Mutations in a nanobody designed against MabA

The target was the bacterial 3-oxoacyl-[acyl-carrier-protein] reductase MabA: MSAGPRLDGRRVLVTGAGQGIGRGIALACAQAGAEVLVNDLRAERCEEVAGEIRSAGGTAASAPFDVTDYDAVTAALAAHAPPDVLVNNAGNAGAEGFATRARFAETEPADWEAFLRVNLYGVLHCTRAVLPAMVSNKWGRVLTVVSDAGRAGDPGGAVYGAAKAGAAGLTRSLALENGRYNITANNISLGTMRTPLTEPLWAEQADSPQAKAILQNYAIRRPGVPDDVTNLVLLLASDQGSWITGQTICVNGGFSFAL

The starting binder was a 124-residue nanobody: QVQLQESGGGLVQAGGSLKLSCTASGLTDNIIDLGWFRQIARKKREFVASILVETGITNYLDSVKGRFIISRDDAKNTLYLQMNSLKPEDTAVYYCAALVSLSEFSPSLSIIYWGQGTQVTVSS

This is the structural model for those sequences.
Amino acid sequence: MSAGPRLDGRRVLVTGAGQGIGRGIALACAQAGAEVLVNDLRAERCEEVAGEIRSAGGTAASAPFDVTDYDAVTAALAAHAPPDVLVNNAGNAGAEGFATRARFAETEPADWEAFLRVNLYGVLHCTRAVLPAMVSNKWGRVLTVVSDAGRAGDPGGAVYGAAKAGAAGLTRSLALENGRYNITANNISLGTMRTPLTEPLWAEQADSPQAKAILQNYAIRRPGVPDDVTNLVLLLASDQGSWITGQTICVNGGFSFAL
Amino acid sequence: QVQLQESGGGLVQAGGSLKLSCTASGLTDNIIDLGWFRQIARKKREFVASILVETGITNYLDSVKGRFIISRDDAKNTLYLQMNSLKPEDTAVYYCAALVSLSEFSPSLSIIYWGQGTQVTVSS
Repeated sequence: MSAGPRLDGRRVLVTGAGQGIGRGIALACAQAGAEVLVNDLRAERCEEVAGEIRSAGGTAASAPFDVTDYDAVTAALAAHAPPDVLVNNAGNAGAEGFATRARFAETEPADWEAFLRVNLYGVLHCTRAVLPAMVSNKWGRVLTVVSDAGRAGDPGGAVYGAAKAGAAGLTRSLALENGRYNITANNISLGTMRTPLTEPLWAEQADSPQAKAILQNYAIRRPGVPDDVTNLVLLLASDQGSWITGQTICVNGGFSFAL
Repeated sequence: QVQLQESGGGLVQAGGSLKLSCTASGLTDNIIDLGWFRQIARKKREFVASILVETGITNYLDSVKGRFIISRDDAKNTLYLQMNSLKPEDTAVYYCAALVSLSEFSPSLSIIYWGQGTQVTVSS
């Protein structure tokens, strides 16, 4: 039985919930009693996670859509009751492959769009789509997953960092505009995470030079796991999070410090 | 760790064809992009073609578009490069490459694994 905050009676949209941290957030919200809309670009990933939630006794629906397409976002959300909680988690730190690792001076404007569209405009689109109902209902939670790459910098990740920092900036304005409606808006800034994508490294090569090089900059020298993030998500999404707004809270094992 | 083994190189006349293969082994579940690069003598390696593992989206160097076709066989963890209408300027050592992500929240936390290379020589 969960001892953490409850989300009974709340509807939670998680973008990019088909895998990784987003899947972990969706599972945790459902376990806390929420009805979860599972978003991902790929419909099969949505159905797998939604099915997993239902098999565990929770409530979920599949909501495949591309966050970069505002008309698709609005059409998909019109098919469901409005969310009470939005978790902006969809992102692209390297999905464009080899081209996404160039130093900024060696990039072209066309290379930037993949990062900007998902990591910034995706947040703008989904937040704009859900916010009016939250205002009308006088209750809401907007949570945005951002990265220490946007806070602390990341050589080779300049545009990704710019997009994530821009999304973080949106949160602060939304908090000021919407506090009167019992809506909070916060960022969760992540360090490196152990997910199914990175599991072979952390499970099989934890003592490798690669794993050690990543962890040498962390005070808590392990990768984060979904549970490291989800309890904060539940707190911020619940009624117990009502006085926390406009903040960027780092879940990063001490990789960097908010000042 | 990912190991890559290329094959299929050799000598071919201009206008001819070759098919390169690359078999990936080891920790292959973390590969996000597979590709071919080439190195003409005393020059930096240049990108030739790639295929994204999740989406299957392909990318090509402009000078090889329409002549080279990248593909993969997921069941065999094998990457292919079909090279048609070969020209002498295609002469190079061709390397298979795998891009492995080490973090979904930091683009700089990724590694490129390289094969040992296979020589392609196109005679006039």

Both chains were numbered sequentially, without an antibody scheme. All structures and binding effects here were computed, and none was measured.

The target site included the loop around Phe98, a largely nonpolar patch of Ile21, Leu190 and Met193, the acidic Asp154, and helices bearing Leu201 and Ile214. The binder engaged it mainly through CDR3, with help from CDR1 and CDR2. Each trial was made from and compared with the current lead, initially the starting design.

Trial 1. L27Y/A97Y/L99T changed CDR1 Leu27, which lay against target Pro200 and Gln205, and CDR3 Ala97 and Leu99, both against target Phe98. Predicted binding was greatly reduced, and no reliable pose emerged. Added bulk and a shorter, polar side chain may have spoiled the fit around Phe98.

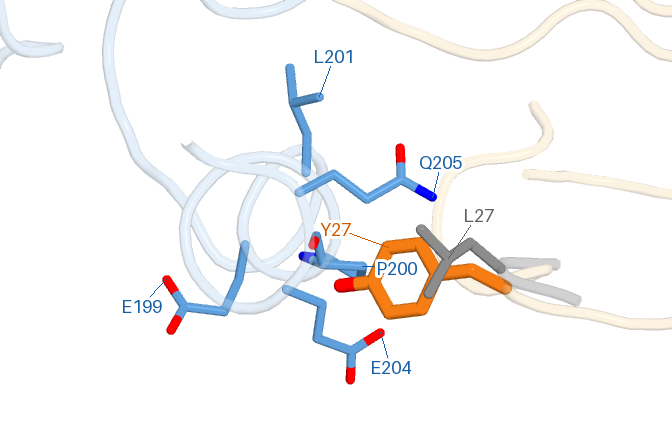
L27Y near target Pro200 and Gln205, with the old side chain gray, the new one orange and target residues blue. These views use one predicted model apiece and draw its polar contacts as dashes; the description keeps to bonds found in a majority of the models.

Trial 2. D29S/P107Q/S108L altered CDR1 Asp29, which grazed target Leu197, and two CDR3 residues: Pro107 rested on target Ala93, Gly157 and Tyr160, and Ser108 hydrogen-bonded to target Asp154. The variant was a much poorer predicted binder, with uncertain placement. Losing proline's rigidity and the Ser108 hydroxyl plausibly unsettled the loop.

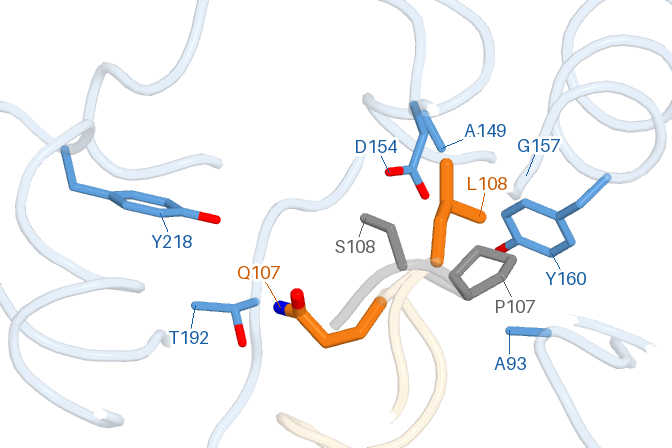
P107Q/S108L near target Ala93, Asp154 and Tyr160.

Trial 3. L52F/E54K/S108G changed Ser108 again, along with CDR2 Leu52, which touched target Glu96, and Glu54, which formed a salt bridge with target Arg45. The mutations were predicted to weaken binding sharply. No dependable pose resulted, but a lysine near target Arg42 and Arg45 could have been repelled.

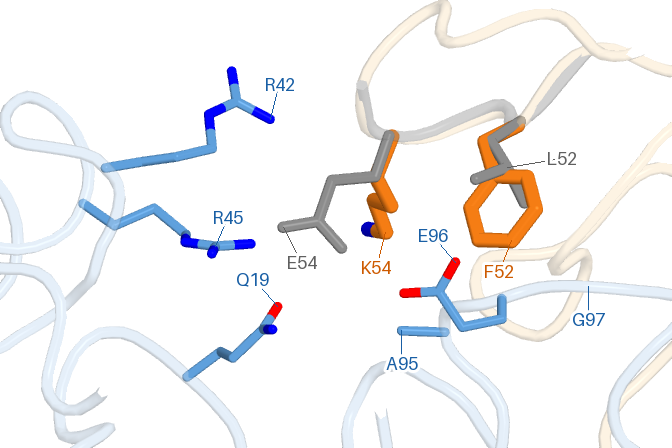
L52F/E54K near target Arg42, Arg45 and Glu96.

Trial 4. L102D/S103N/L109M changed CDR3, where Leu102 contacted target Leu201 and Ile214, Ser103 brushed target Thr192, and Leu109 also met Ile214. Predicted binding was far weaker, and the pose was unresolved. Placing aspartate's charge against nonpolar helix residues was a likely cost.

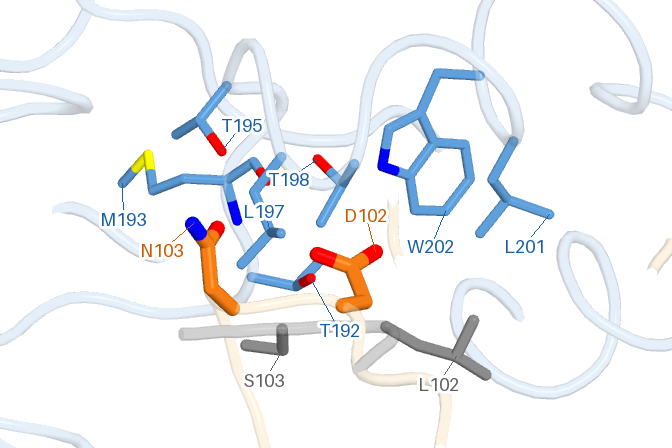
L102D/S103N near target Thr192, Leu201 and Trp202.

Trial 5. L102F/L109D/S110Y replaced the same two leucines and Ser110, which hydrogen-bonded to target Arg101. This was a better predicted binder and became the current lead. Phe102 kept leucine's contacts and reached target Trp202 and Gln205, with a backbone hydrogen bond to Trp202. Asp109 hydrogen-bonded to target Thr192 while staying against Ile214, and Tyr110 lay against target Arg101, although Ser106 lost its bond to target Asp154. The aromatic ring at 102 probably covered the helical surface more fully, but no mutation was tested alone.

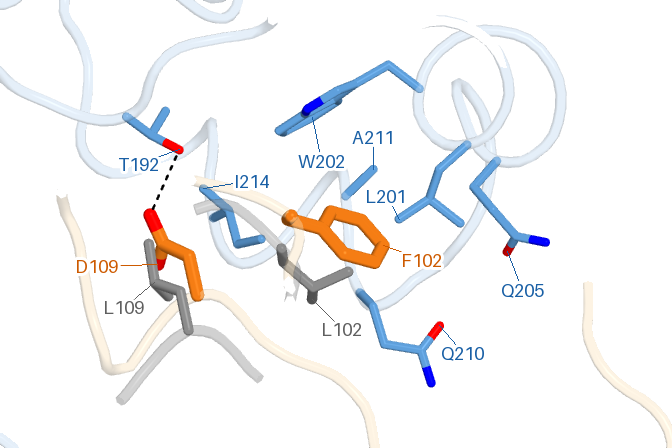
L102F/L109D near target Thr192, Trp202 and Ile214.

Trial 6. L27P/L52F replaced Leu27, then against target Pro200 and Glu204, and Leu52, against target Glu96. Predicted binding was greatly reduced. Pro27 made no stable contact, while Phe52 added target Gly97. Binder Glu54 lost its salt bridge and Pro107 part of its packing, suggesting a disturbance beyond the mutated sites.

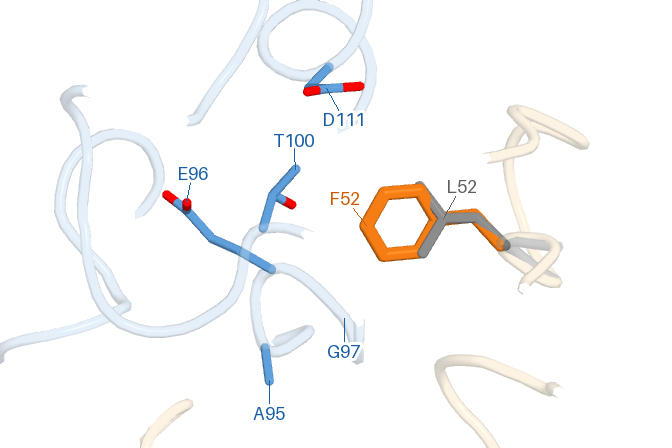
L52F near target Glu96 and Gly97.

Trial 7. N30S/S106A changed CDR1 Asn30, hydrogen-bonded to the backbone of target Leu197, and CDR3 Ser106, which only skimmed target Asp154. The pair was predicted to weaken binding. Both new residues made marginal contact, so the Asn30 bond was apparently lost without adequate compensation.

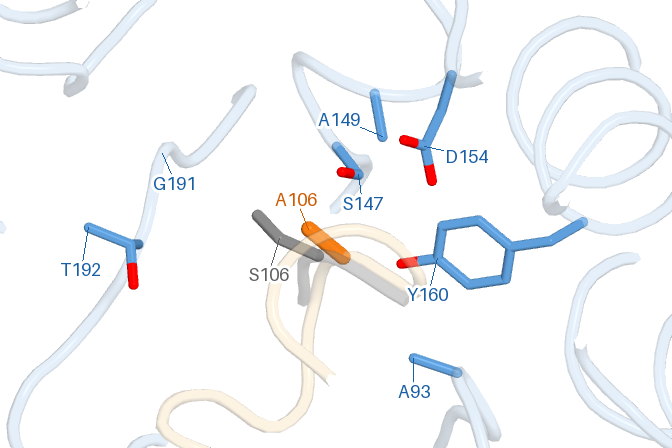
S106A near target Ala149, Asp154 and Tyr160.

Trial 8. S101P/S106K replaced two lightly engaged CDR3 serines, the first near target Arg101 and Leu201, the second near target Asp154. Predicted binding was improved, and the variant became the current lead. Lys106 formed a salt bridge with Asp154 and leaned on target Phe255, while binder Glu104 gained a hydrogen bond to target Thr195. Pro101 still made little contact. Charge pairing, a stiffer loop or both could have explained the gain.

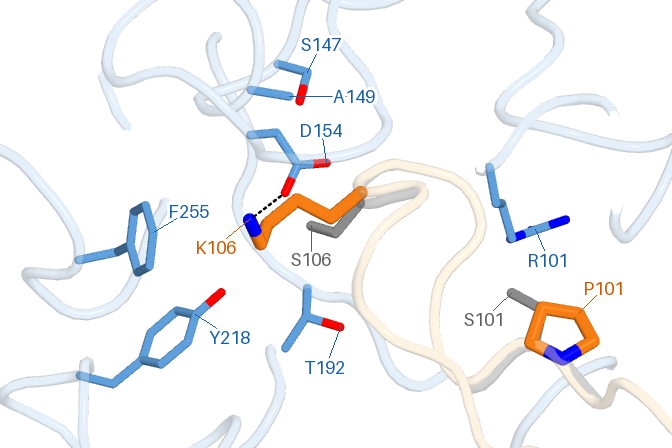
S101P/S106K near target Arg101, Asp154 and Phe255.

Trial 9. G35Y/S103N/Y113T altered Ser103, by then hydrogen-bonded to target Thr192, and two marginal contacts, CDR1 Gly35 by target Phe98 and CDR3 Tyr113 by target Leu201. The result was a much poorer predicted binder that could not be placed reliably. The larger residues at 35 and 103 may have lacked room.

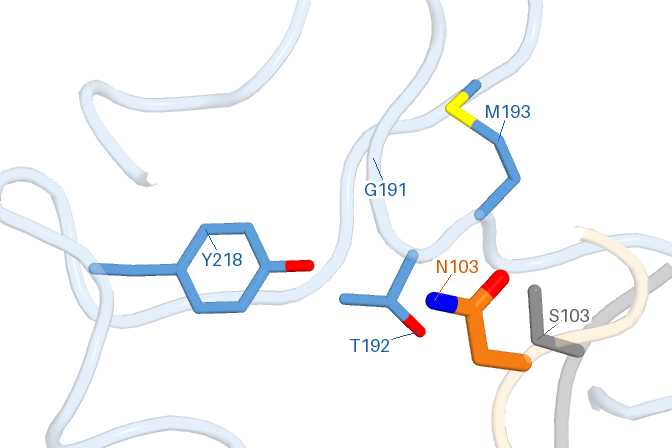
S103N near target Thr192 and Met193.

Trial 10. D33L/F102I/K106I replaced CDR1 Asp33, hydrogen-bonded to the backbone of target Phe98, Phe102 on the target helices, and Lys106, paired with target Asp154. Predicted binding fell steeply. The nanobody adopted a different pose, with Leu33 on target Pro200, Ile102 on target Phe115 and Tyr160, and Ile106 around target Ala149 and Thr192. The lost polar partners and ring had probably helped set its orientation.

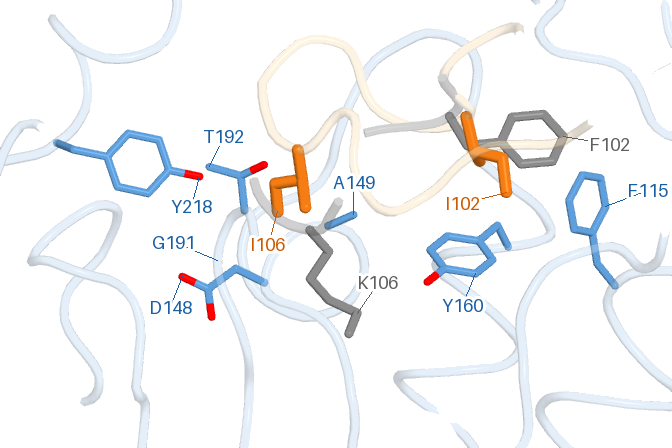
F102I/K106I near target Phe115, Ala149 and Tyr160.

Trial 11. I32Y/D33W/L99F enlarged CDR1 Ile32, which grazed target Gly94, and Asp33 and Leu99, both against target Gly97 and Phe98. These mutations were predicted to weaken binding greatly. Tyr32 met target Gly94 and Trp33 target Thr100, but Phe99 made little contact, and binder positions 33, 37 and 99 all lost their hold on Phe98. The added rings seemed to crowd it out.

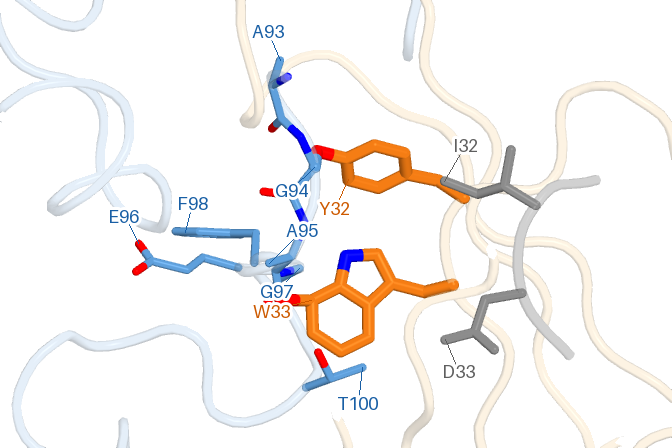
I32Y/D33W near target Gly94, Phe98 and Thr100.

Trial 12. L99Q/P107R/S108R changed the CDR3 residues contacting target Phe98, Tyr160 and Asp154, respectively. Predicted binding was much reduced, with no trustworthy pose. Despite the nearby acid, two arginines were probably too large for positions that had held compact residues.

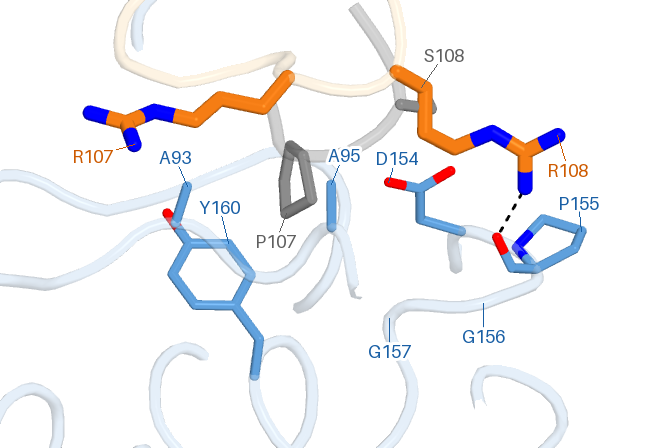
P107R/S108R near target Asp154, Gly157 and Tyr160.

Trial 13. F102L/F105G/Y110S restored the starting residues facing the target helices and Arg101, and removed the Phe105 ring from target Ile21, Val145, Leu190 and Met193. The variant was a far poorer predicted binder. Leu102 retained only target Trp202, Ser110 hydrogen-bonded to target Arg101, and Gly105 kept just a backbone bond to target Ser147. Lost nonpolar packing was the likely cause.

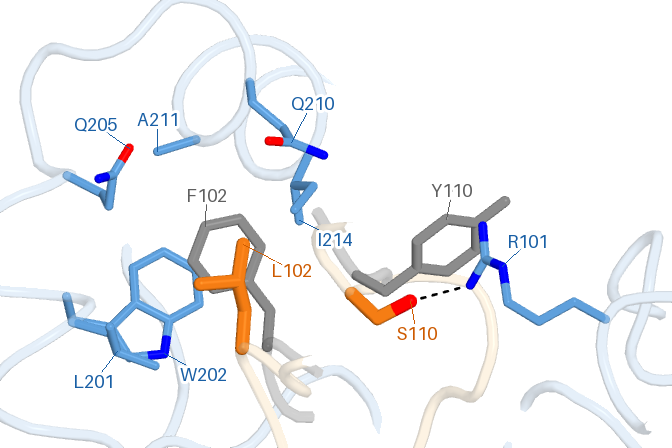
F102L/Y110S near target Arg101, Trp202 and Ile214.

Trial 14. L27Y/P107R/D109S replaced Leu27 on target Pro200, Pro107 on target Gly157 and Tyr160, and Asp109, hydrogen-bonded to target Thr192. Predicted binding was sharply reduced, and the pose was uncertain. As in trials 2 and 12, a long side chain at 107 may have fitted badly.

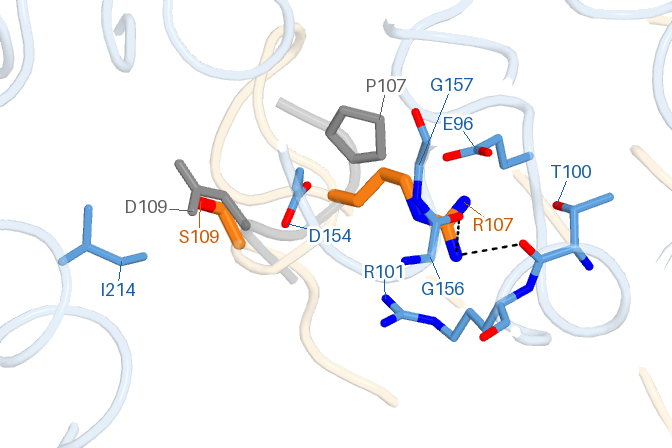
P107R/D109S near target Arg101, Gly157 and Ile214.

Trial 15. I32Y/F105V/D109V altered Ile32 near target Gly94, Phe105 on the nonpolar patch, and Asp109 at target Thr192. This was a much poorer predicted binder, without a well-defined pose. Valine presumably could replace neither the ring's reach nor aspartate's hydrogen bond.

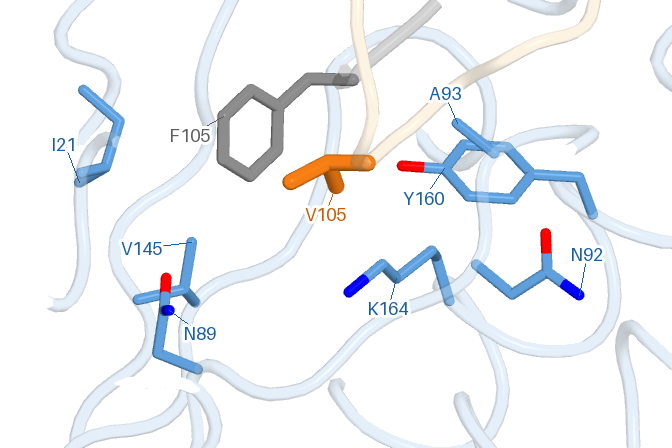
F105V near target Ile21, Val145 and Tyr160.

Trial 16. I31T/L34F/I112T changed CDR1 Ile31, which had no stable target contact, Leu34, which brushed target Phe98, and CDR3 Ile112, which rested against it. The mutations were predicted to strengthen binding and were kept. Contacts at these positions stayed much the same, but binder Phe47 and Ser50 gained packing against Phe98, and Asn59 against target Ala99. Hydrogen bonds to target Thr192, Thr195 and Glu204 from binder Ser103, Glu104 and Gln1 were lost. An indirect adjustment around Phe98 was possible, though the contacts did not clearly explain the gain.

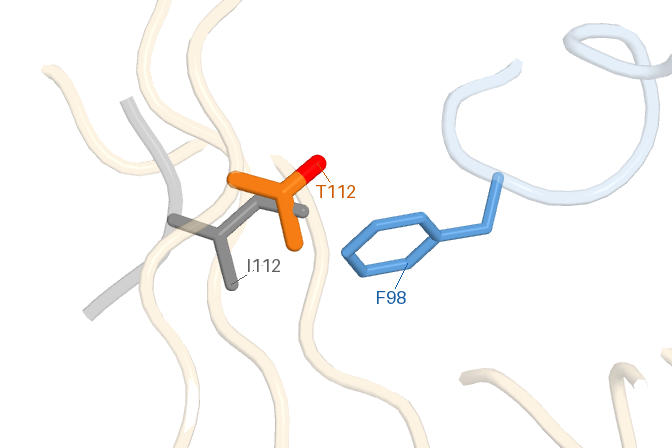
I112T beside target Phe98.

The best design came from trial 16 and was a far better predicted binder than the start, with a confidently modelled interface. It carried I31T/L34F/S101P/L102F/S106K/L109D/S110Y/I112T.

Its sequence was: QVQLQESGGGLVQAGGSLKLSCTASGLTDNTIDFGWFRQIARKKREFVASILVETGITNYLDSVKGRFIISRDDAKNTLYLQMNSLKPEDTAVYYCAALVPFSEFKPSDYITYWGQGTQVTVSS

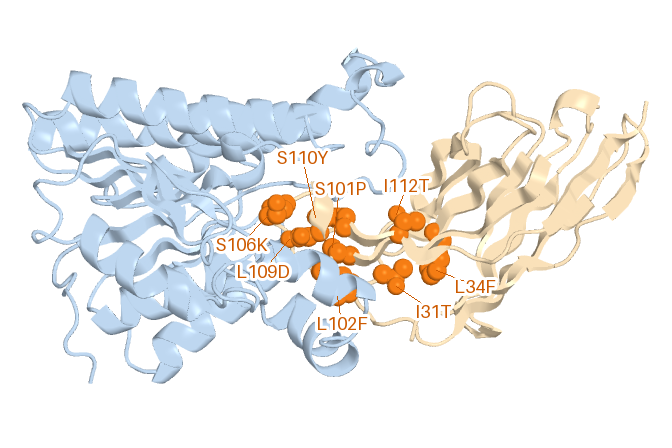
The final complex, with the target pale blue, the binder pale orange and side chains that differ from the start as orange spheres.

Because mutations always came in groups, the preferences of single positions remained inferences. The predictions favored a CDR3 with two aromatic anchors, Phe105 on target Ile21, Leu190 and Met193, and Phe102 on target Leu201, Trp202 and Ile214. They also favored compact Pro107 against target Tyr160, Ser108 and Asp109 hydrogen-bonding to target Asp154 and Thr192, and Tyr110 along target Arg101. Lysine suited position 106, although in the final model it lay against target Gly191 and Phe255 without its earlier salt bridge.

Target Phe98 was best held by binder Phe37 and Phe47 together with smaller side chains at 50, 97, 99 and 112, while Asp33 bonded to its backbone. Binder Asn30 bonded to the backbone of target Leu197, and Glu54 paired with a target arginine, finally Arg42. The predictions disfavored combinations that crowded positions 33, 35, 97 or 99, lengthened 103, 107 or 108, shrank either aromatic anchor, replaced Leu27, or reversed the charge at 54.